# Mutating a nanobody against a PqqD family protein

Target, a PqqD family protein from the Terrabacteria group: MVSMRVSLPADVLVRRLKTESVLLSLRSEQYFGLDAVGTRMWEVLTTSESVEAACTLLLGEYDVEAAVLRQDALNLIAELVRHGLLETSDE

Starting nanobody, numbered sequentially rather than by an antibody scheme: QVQLVESGGGSAQPGGSLRLSCAVSGSFYVILEMGWFRQAPGKQRELVARINIFLDTINYADSVKGRFTISRDNGWNTVYLQSNSLKPEDSAVYYCNVKALRSPGSPAEDYWGQGTQVTVSS

Structure prediction before any mutation:
């Protein structure tokens, strides 16, 4: 199975608003807001060696079924990739 | 939805001043940029002044630097354009613009006012 990793593109800026955040792509000039849960998922996704490792860590932080968490993470990744705010790679 | 209402337009003599205001209301989560654009007959709409709240910067078109000042109130619900030393070439419809997030988990969108006419006599 190919393990997916996500990374923050060099031309994306992040600003925290307490527990929430706003992302800006300097390339596309698109802004995207993340609530507290989305901000934490983004942080763990971008600092973990894989999406699977990130989900394992997040399951320790949130009381949610593993399948639901994985789908939420994949949905967030897809949305942010579509706006040029994340990149994916196979490792 | 988000509404933008401009006021303060009108006629002025060369060298005069006008203060434009834009009241911003409606459902939004965070305002990221606020600004003024203008469009004269037969020309394309152009940036006049912009406050970028995210980057903490202010930008002016070269044609208005030193004469126009953009500002906002502390509540982020009104943006102003103080337009001094007006010239006939400043005559245009002035449009307020806001870039804002409506909610978390969504991209930001642009909102525009209906415009207010500024006419500087020859």
């Amino acid at each position: 199975m190919v393990s997916m990793r996500v990374s923050l593109p060099a031309d994306v800026l992040v600003r925290r608003l307490k527990t929430e955040s706003v992302l800006l792509s300097l390339r596309s000039e698109q802004y995207f807001g993340l609530d507290a849960v989305g901000t934490r998922m983004w942080e763990v996704l971008t600092t973990s060696e894989s999406v699977e490792a990130a989900c394992t860590l997040l399951l320790g932080e949130y009381d949610v079924e593993a399948a639901v968490l994985r789908q939420d993470a994949l949905n967030l990744i897809a949305e942010l990739v579509r706006h040029g705010l994340l990149e994916t790679s196979d490792e | 939805q988000v509404q933008l209402v401009e006021s303060g337009g009108g006629s002025a003599q060369p060298g005069g001043s006008l203060r434009l205001s834009c009241a911003v209301s409606g459902s939004f989560y965070v305002i990221l940029e606020m600004g003024w654009f203008r469009q004269a007959p037969g020309k394309q709409r152009e940036l006049v002044a912009r406050i970028n709240i995210f980057l903490d910067t202010i930008n002016y078109a070269d044609s208005v630097k030193g004469r126009f000042t953009i500002s906002r109130d502390n509540g982020w619900n009104t943006v102003y354009l103080q337009s001094n030393s007006l010239k006939p070439e400043d005559s245009a419809v002035y449009y307020c613009n806001v870039k804002a997030l409506r909610s978390p988990g969504s991209p930001a969108e642009d909102y525009w006012g209906q415009g207010t006419q500024v006419t500087v006599s020859s």

Every structure and outcome here is a computer prediction, with nothing measured experimentally.

## F54A

In the binder's CDR2, F54 rests against target L13, R15, V22, L24 and Y31, with a backbone hydrogen bond to R15. Does F54A compromise recognition of the target?

Prediction: Yes, severely. The model cannot place this mutant reliably on the target. Alanine probably leaves empty a largely hydrophobic patch that the ring fills. The starting design remains the incumbent, the best design so far.

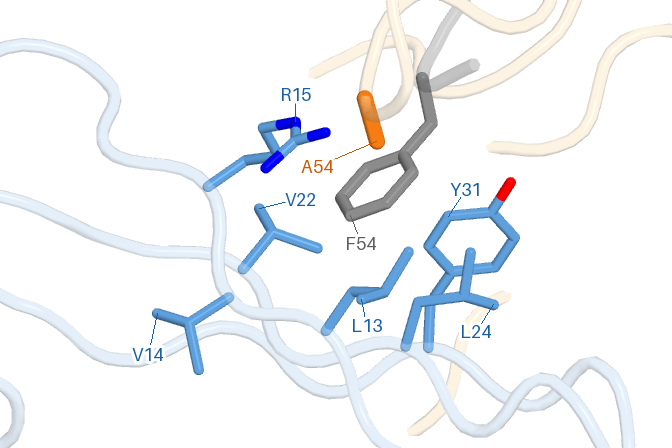
F54A beside target L13, R15, V22, L24 and Y31, with the old side chain gray, the new one orange and target residues blue. Throughout, dashed lines are the polar contacts of just the one model drawn; a bond that most other predictions lack is treated as absent in the text.

## K99Y + P107W

In CDR3, K99 touches target Y31, and P107 lies against target F32 and H83. Does K99Y + P107W weaken or strengthen the binder's grip?

Prediction: Neither; the modelled grip is essentially unchanged. Y99 still meets target Y31, though binder E33 stops packing there. W107 adds target Q30, Y31 and L85 and hydrogen-bonds to E79. The extra contacts bring no evident benefit, and the incumbent stays.

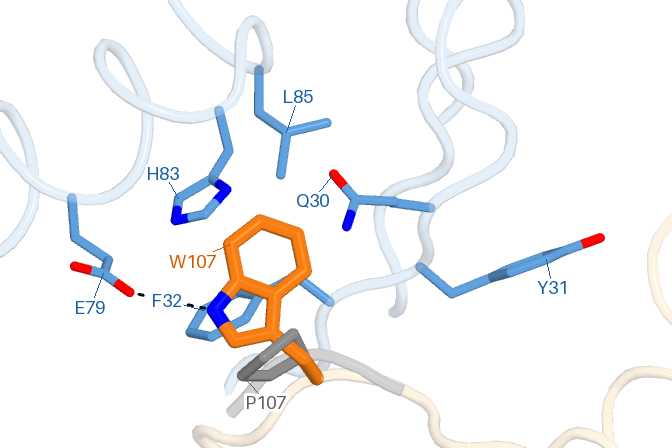
P107W among target Q30, Y31, F32, E79, H83 and L85.

## I53G + G105W

Both residues bind through their backbones: I53 in CDR2 hydrogen-bonds to target R15, and G105 in CDR3 to target G33. Does the I53G + G105W mutant enhance binding?

Prediction: Yes, and it becomes the incumbent. Both backbone bonds survive. W105 also hydrogen-bonds to target D35 and settles against D35, G38 and L76, while binder D56 gains a salt bridge to target R15. The indole plausibly covers surface that glycine leaves bare, but neither mutation can take the credit alone.

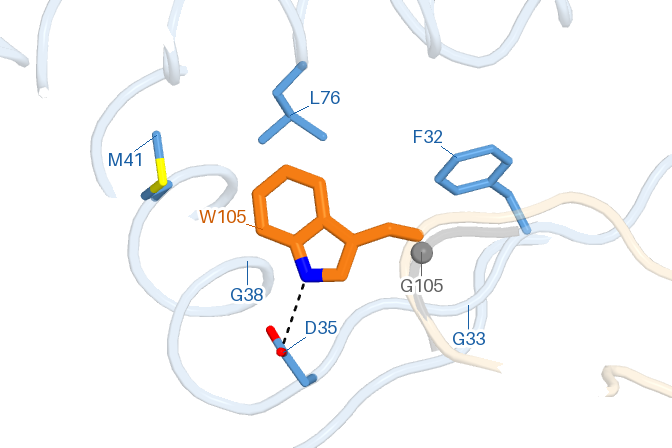
G105W near target G33, D35, G38, M41 and L76.

## P107E

Binder P107 sits against target F32 and the helical H83. True or false: relative to the incumbent, P107E would favor binding.

Prediction: False; binding is about the same. E107 keeps both neighbors, reaches target Q30 and hydrogen-bonds to H83. Binder W105 picks up target L34, while binder L101 loses target F32. The new bond may only repay the cost of partly burying a charge. Proline stays.

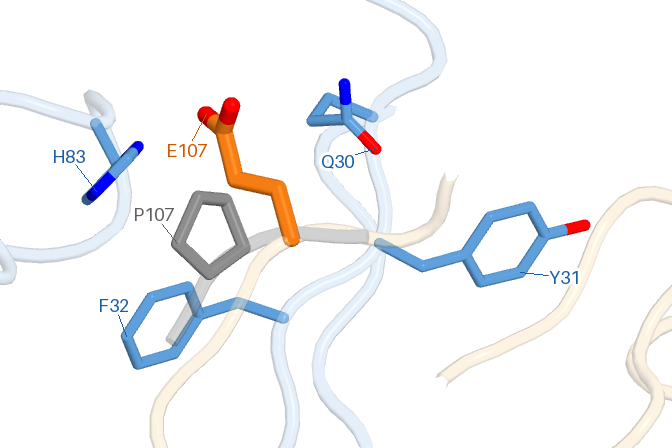
P107E beside target Q30, Y31, F32 and H83.

## W105H + A108L

W105 contacts target G33, D35, G38 and L76. Farther along CDR3, A108 touches target Y31 and shares a backbone hydrogen bond with it. Does W105H + A108L compromise recognition?

Prediction: Yes, greatly, and no dependable binding arrangement emerges. Histidine may cover too little surface, or leucine may crowd the backbone pairing; this mutant cannot separate the two. Both mutations are dropped.

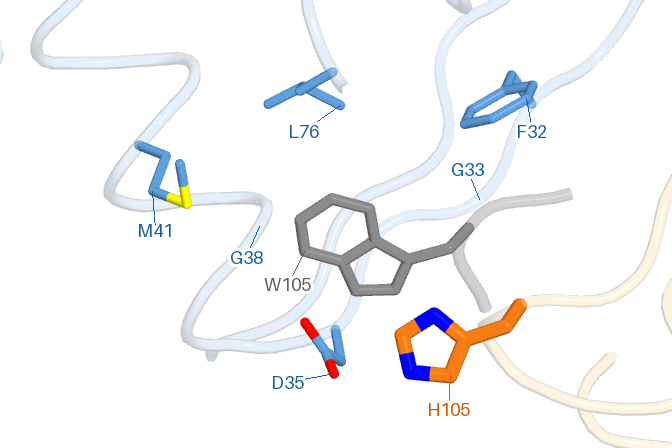
W105H laid onto the earlier design's pose, near target G33, D35, G38, M41 and L76.

## P107L

The incumbent's P107 contacts target F32 and H83. Does P107L weaken or strengthen the grip?

Prediction: It strengthens it, making this the new incumbent. L107 lies against target Q30, F32 and H83, and binder F54 gains target V14. Glutamate reaches the same three residues without benefit, so the advantage probably comes from placing an uncharged, branched side chain beside the two rings.

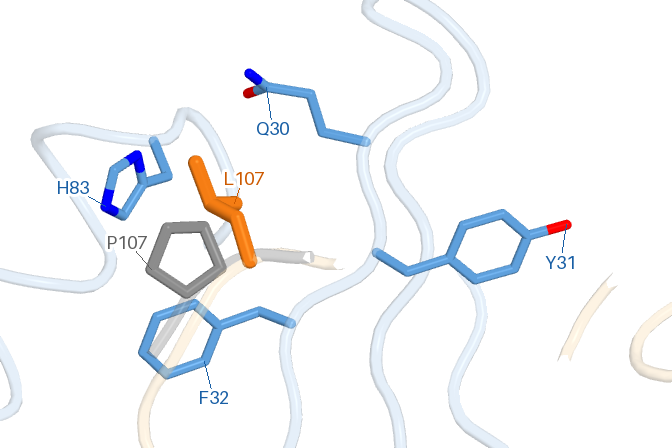
P107L beside target Q30, Y31, F32 and H83.

## P104Y

In CDR3, P104 touches target L34 and D35. Does the P104Y mutant enhance binding?

Prediction: Yes, and it takes over as incumbent. Y104 keeps both contacts and extends to target E20 and G33, while binder Y29 stops packing against E20. The broad ring probably covers more of this strand and its neighboring loops, and its hydroxyl suits a polar edge.

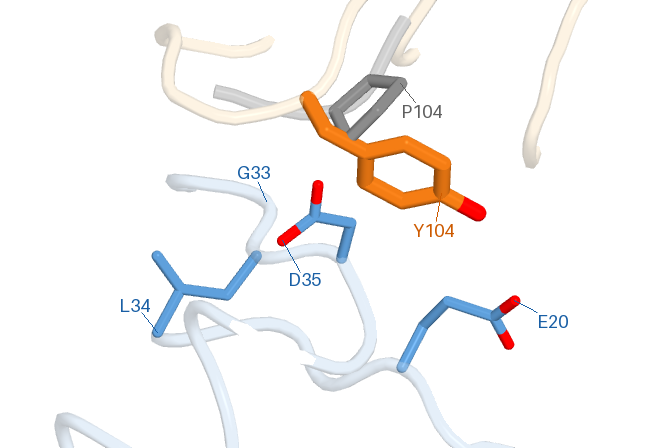
P104Y near target E20, G33, L34 and D35.

## L55Q + L107G

L55 in CDR2 rests on target L24, and L107 on target Q30, F32 and H83. True or false: L55Q + L107G would favor binding.

Prediction: False; it is expected to disfavor binding. Q55 still meets target L24, but G107 only grazes Y31, F32 and H83. Binder L32, F54 and Y104 lose target V22, V14 and G33, respectively. Lost packing at 107 is a likely cause, though the more polar Q55 may contribute. The incumbent stands.

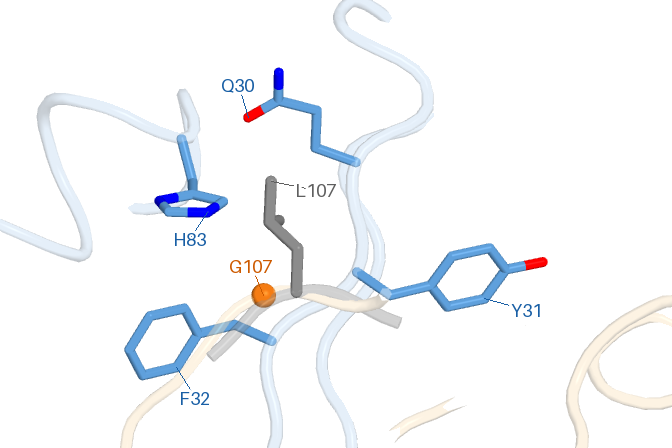
L107G near target Q30, Y31, F32 and H83.

## L107K

Binder L107 nestles against target Q30, F32 and H83. Does L107K compromise recognition?

Prediction: Yes, recognition suffers. K107 merely brushes those residues and target Y31, and binder F54 loses target V14. A flexible chain with a charged tip probably favors solvent over this partly aromatic surface. Leucine is retained.

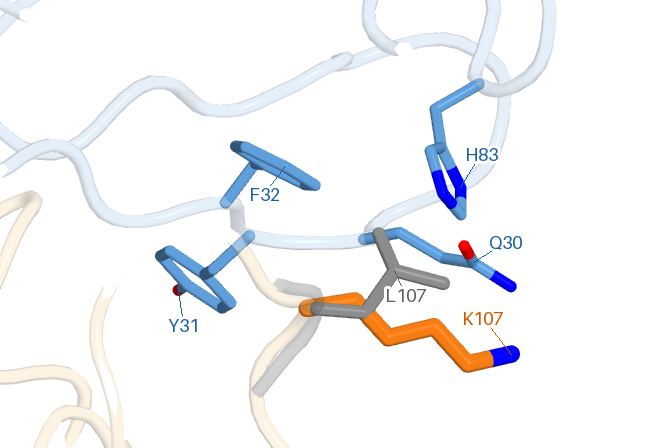
L107K near target Q30, Y31, F32 and H83.

## S106T

In CDR3, S106 forms a backbone-to-backbone hydrogen bond with target G33. Does S106T weaken or strengthen the grip?

Prediction: Neither, to any clear degree. T106 makes the same bond, which does not involve the side chain, so the added methyl group apparently has little to do. Serine stays.

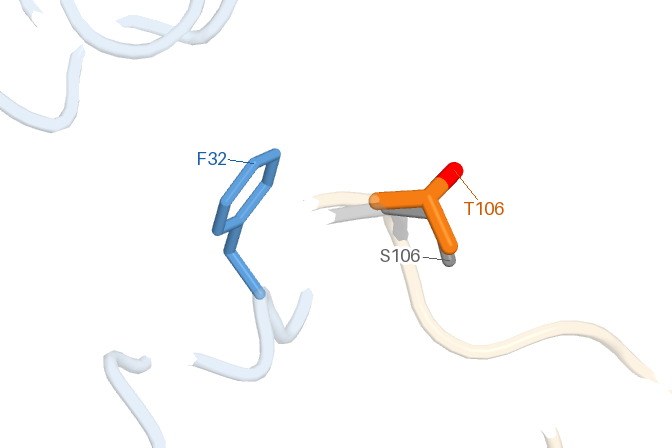
S106T beside target F32.

## N52L

In CDR2, N52 hydrogen-bonds to target Y31. Does the N52L mutant enhance binding?

Prediction: No, binding is essentially unaltered. L52 has no consistent contact with the target, while binder R50 gains a salt bridge to target E29. Either the lost bond matters little or the bridge compensates. The incumbent keeps asparagine.

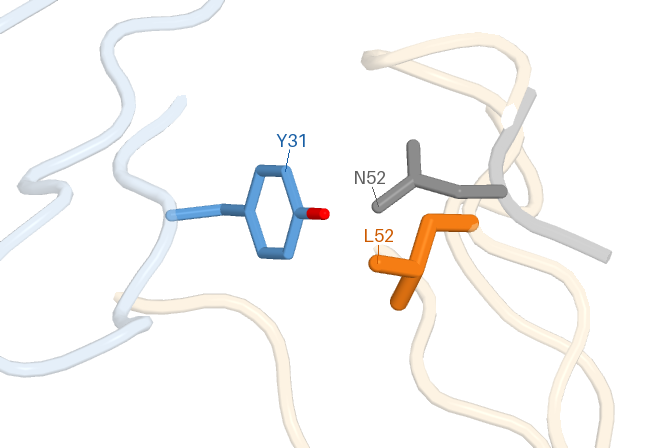
N52L beside target Y31.

## W105Y

In the incumbent, W105 hydrogen-bonds to target G33 and D35 and leans on the helical G38, M41 and L76. True or false: W105Y would favor binding.

Prediction: False; binding is about equal. Y105 retains both bonds and adds one to the backbone of target G38. It packs against L34, D35, G38 and L76 but gives up M41. Either large aromatic with a polar group seems to suit the site, and tryptophan stays.

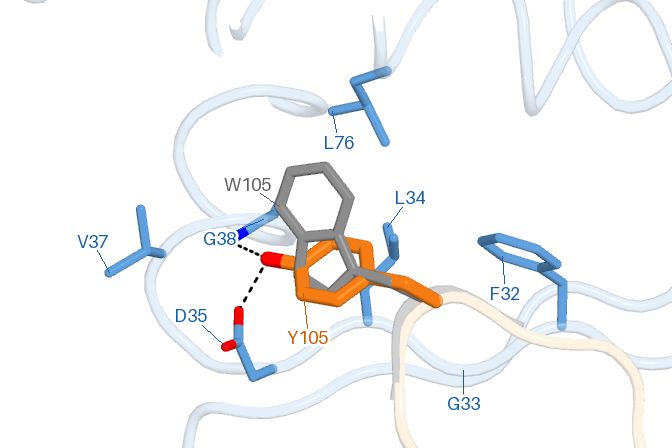
W105Y among target G33, L34, D35, G38 and L76.

## F54Y + K99E

F54 covers target L13, V14, R15, V22, L24 and Y31, with a backbone bond to R15, while K99 touches target Y31. Does F54Y + K99E compromise recognition?

Prediction: No, recognition is largely unaffected. Y54 keeps all but V14 and adds hydrogen bonds to the target backbone at L13, R15 and V22. E99 still touches target Y31, hinting that charge matters little there, although the mutations could offset each other. Neither is adopted.

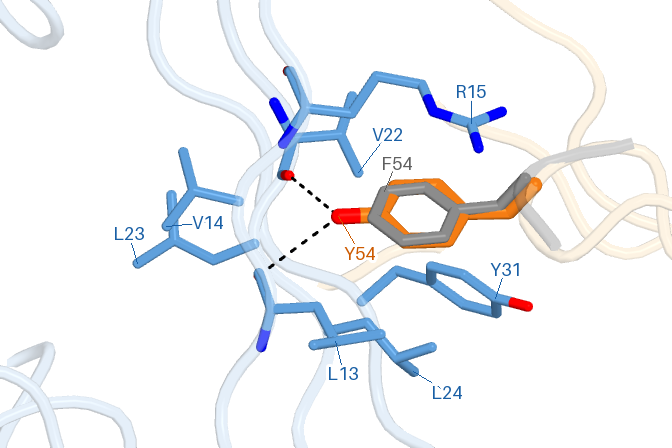
F54Y among target L13, V14, R15, V22, L24 and Y31.

## G53D

Binder G53 contributes a backbone hydrogen bond to target R15. Does G53D weaken or strengthen the grip?

Prediction: Neither; the modelled grip holds steady. D53 keeps the bond but forms no salt bridge with the arginine, probably because its side chain lies away from the target. Glycine remains.

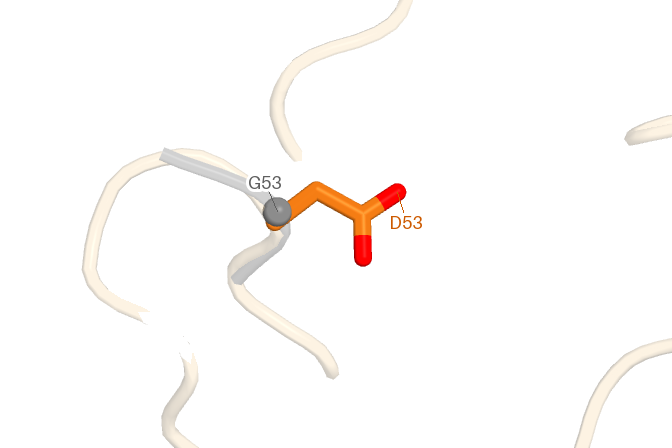
G53D, with no target residue close enough to be drawn.

## F54Y

Binder F54 fills the patch formed by target L13, V14, R15, V22, L24 and Y31. Does F54Y alone enhance binding?

Prediction: No, binding is much the same. Y54 again hydrogen-bonds to the target backbone at L13, R15 and V22 and loses V14, while binder L32 loses target V22. The new bonds may just balance the cost of taking a hydroxyl out of water. Alongside F54A, this suggests that the ring is what counts. The incumbent is unchanged.

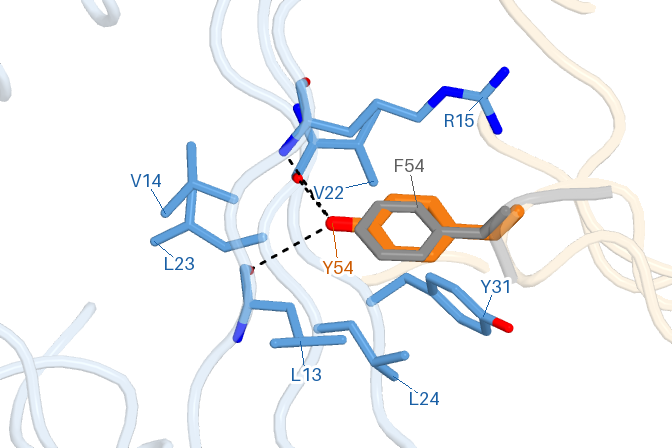
F54Y among target L13, V14, R15, V22, L24 and Y31.

## G53E

G53 meets target R15 through a backbone hydrogen bond. True or false: G53E would favor binding.

Prediction: False; binding is essentially unaffected. E53 preserves the bond, and binder F54 loses target V14. Even this longer acid makes no salt bridge, supporting the idea that position 53 works through its backbone. Glycine is kept.

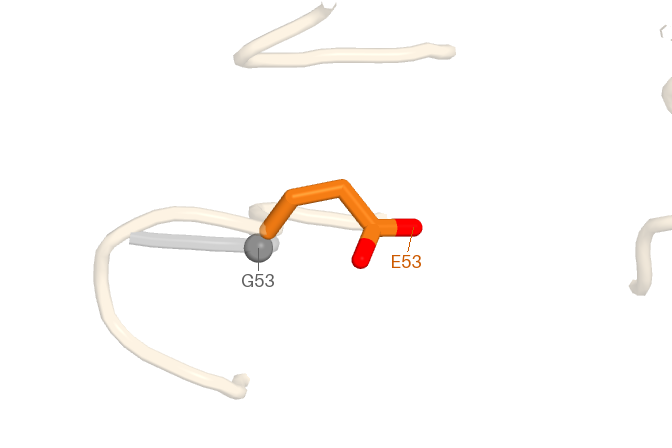
G53E, with no target residue near enough to be shown.

## K99R + L107F

K99 lies against target Y31, and L107 against target Q30, F32 and H83. Does K99R + L107F compromise recognition?

Prediction: Yes, recognition is compromised. Yet R99 keeps target Y31 and hydrogen-bonds to the backbone of E29, while F107 keeps leucine's neighbors and adds target L85. The contacts do not explain the decline, and neither mutation can be blamed individually. The incumbent holds.

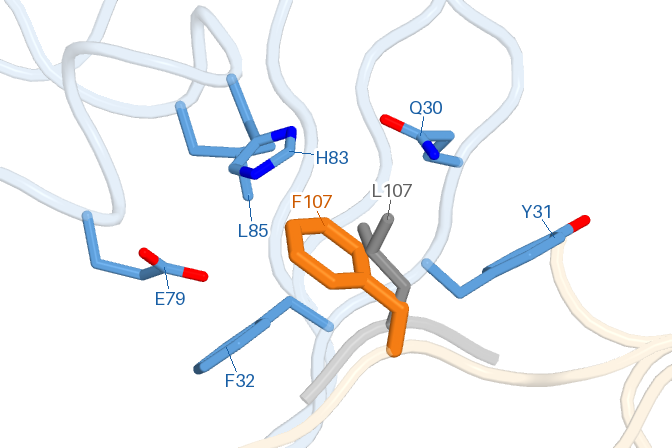
L107F among target Q30, F32, H83 and L85.

## V30I + L107A

In CDR1, V30 only skims target V22, while L107 sits against target Q30, F32 and H83. Does V30I + L107A weaken or strengthen the grip?

Prediction: It weakens it. I30 remains marginal, and A107 scarcely reaches target Y31, F32 and H83. Binder L32 and F54 lose target V22 and V14, respectively. Alanine, like glycine, is probably too small here, though V30I may share responsibility. Both mutations are discarded.

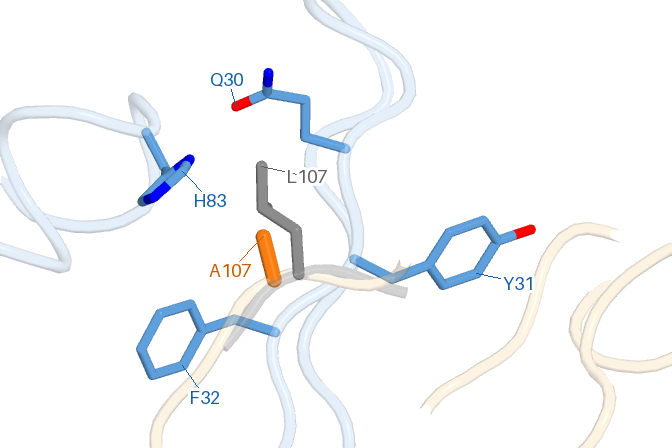
L107A near target Q30, Y31, F32 and H83.

## N52M

Binder N52 forms a hydrogen bond with target Y31. Does the N52M mutant enhance binding?

Prediction: No, binding is about level. M52 makes only glancing contact with target Y31, and the salt bridge between binder R50 and target E29 appears again. As with leucine, the hydrogen bond seems dispensable or replaceable. Asparagine stays.

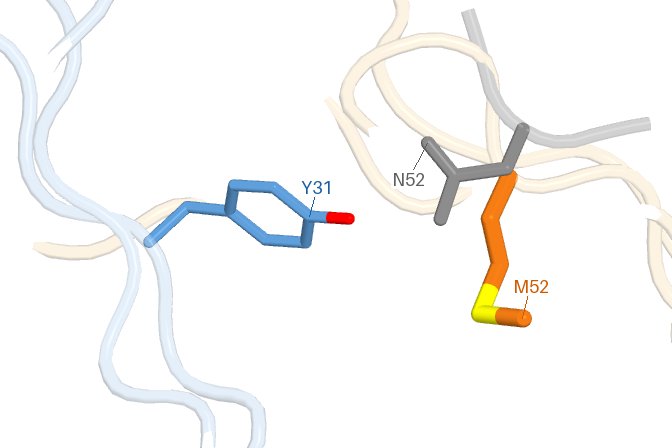
N52M beside target Y31.

## The final design

The best design carries I53G + P104Y + G105W + P107L. It is predicted to bind far better than the starting nanobody, and the model is confident of its interface.

Final sequence: QVQLVESGGGSAQPGGSLRLSCAVSGSFYVILEMGWFRQAPGKQRELVARINGFLDTINYADSVKGRFTISRDNGWNTVYLQSNSLKPEDSAVYYCNVKALRSYWSLAEDYWGQGTQVTVSS

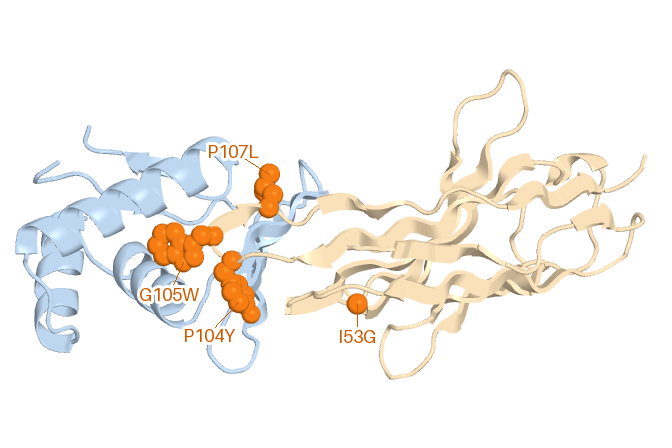
The whole final complex, with the target pale blue, the binder pale orange and the side chains that differ from the start as orange spheres.

## What this target wants from a binder

The predictions favor an aromatic anchor at binder position 54, over target L13, V22, L24 and Y31. Phenylalanine and tyrosine serve about equally, while alanine costs heavily.

They also favor a CDR3 whose backbone pairs with the target strand at Y31 and G33, through binder positions 105, 106 and 108. Around that pairing, the preferred side chains are tyrosine at 104, spanning target E20 to D35; tryptophan or tyrosine at 105, against target D35, G38 and L76; and leucine at 107, against target Q30, F32 and H83.

Lysine at 107 is disfavored, and glutamate there offers nothing over proline. Glycine, alanine and phenylalanine at 107 appear only in double mutants with weaker predicted binding, so they call for caution. W105H + A108L is a combination to avoid.

Binder positions 52, 53 and 106 tolerate the mutations tried without predicted gain, and 99 seems to accept tyrosine or glutamate, though only in paired mutations. Overall, the predictions favor well-fitted nonpolar and aromatic side chains around intact backbone bonds, and an extra hydrogen bond alone is no assurance of improvement.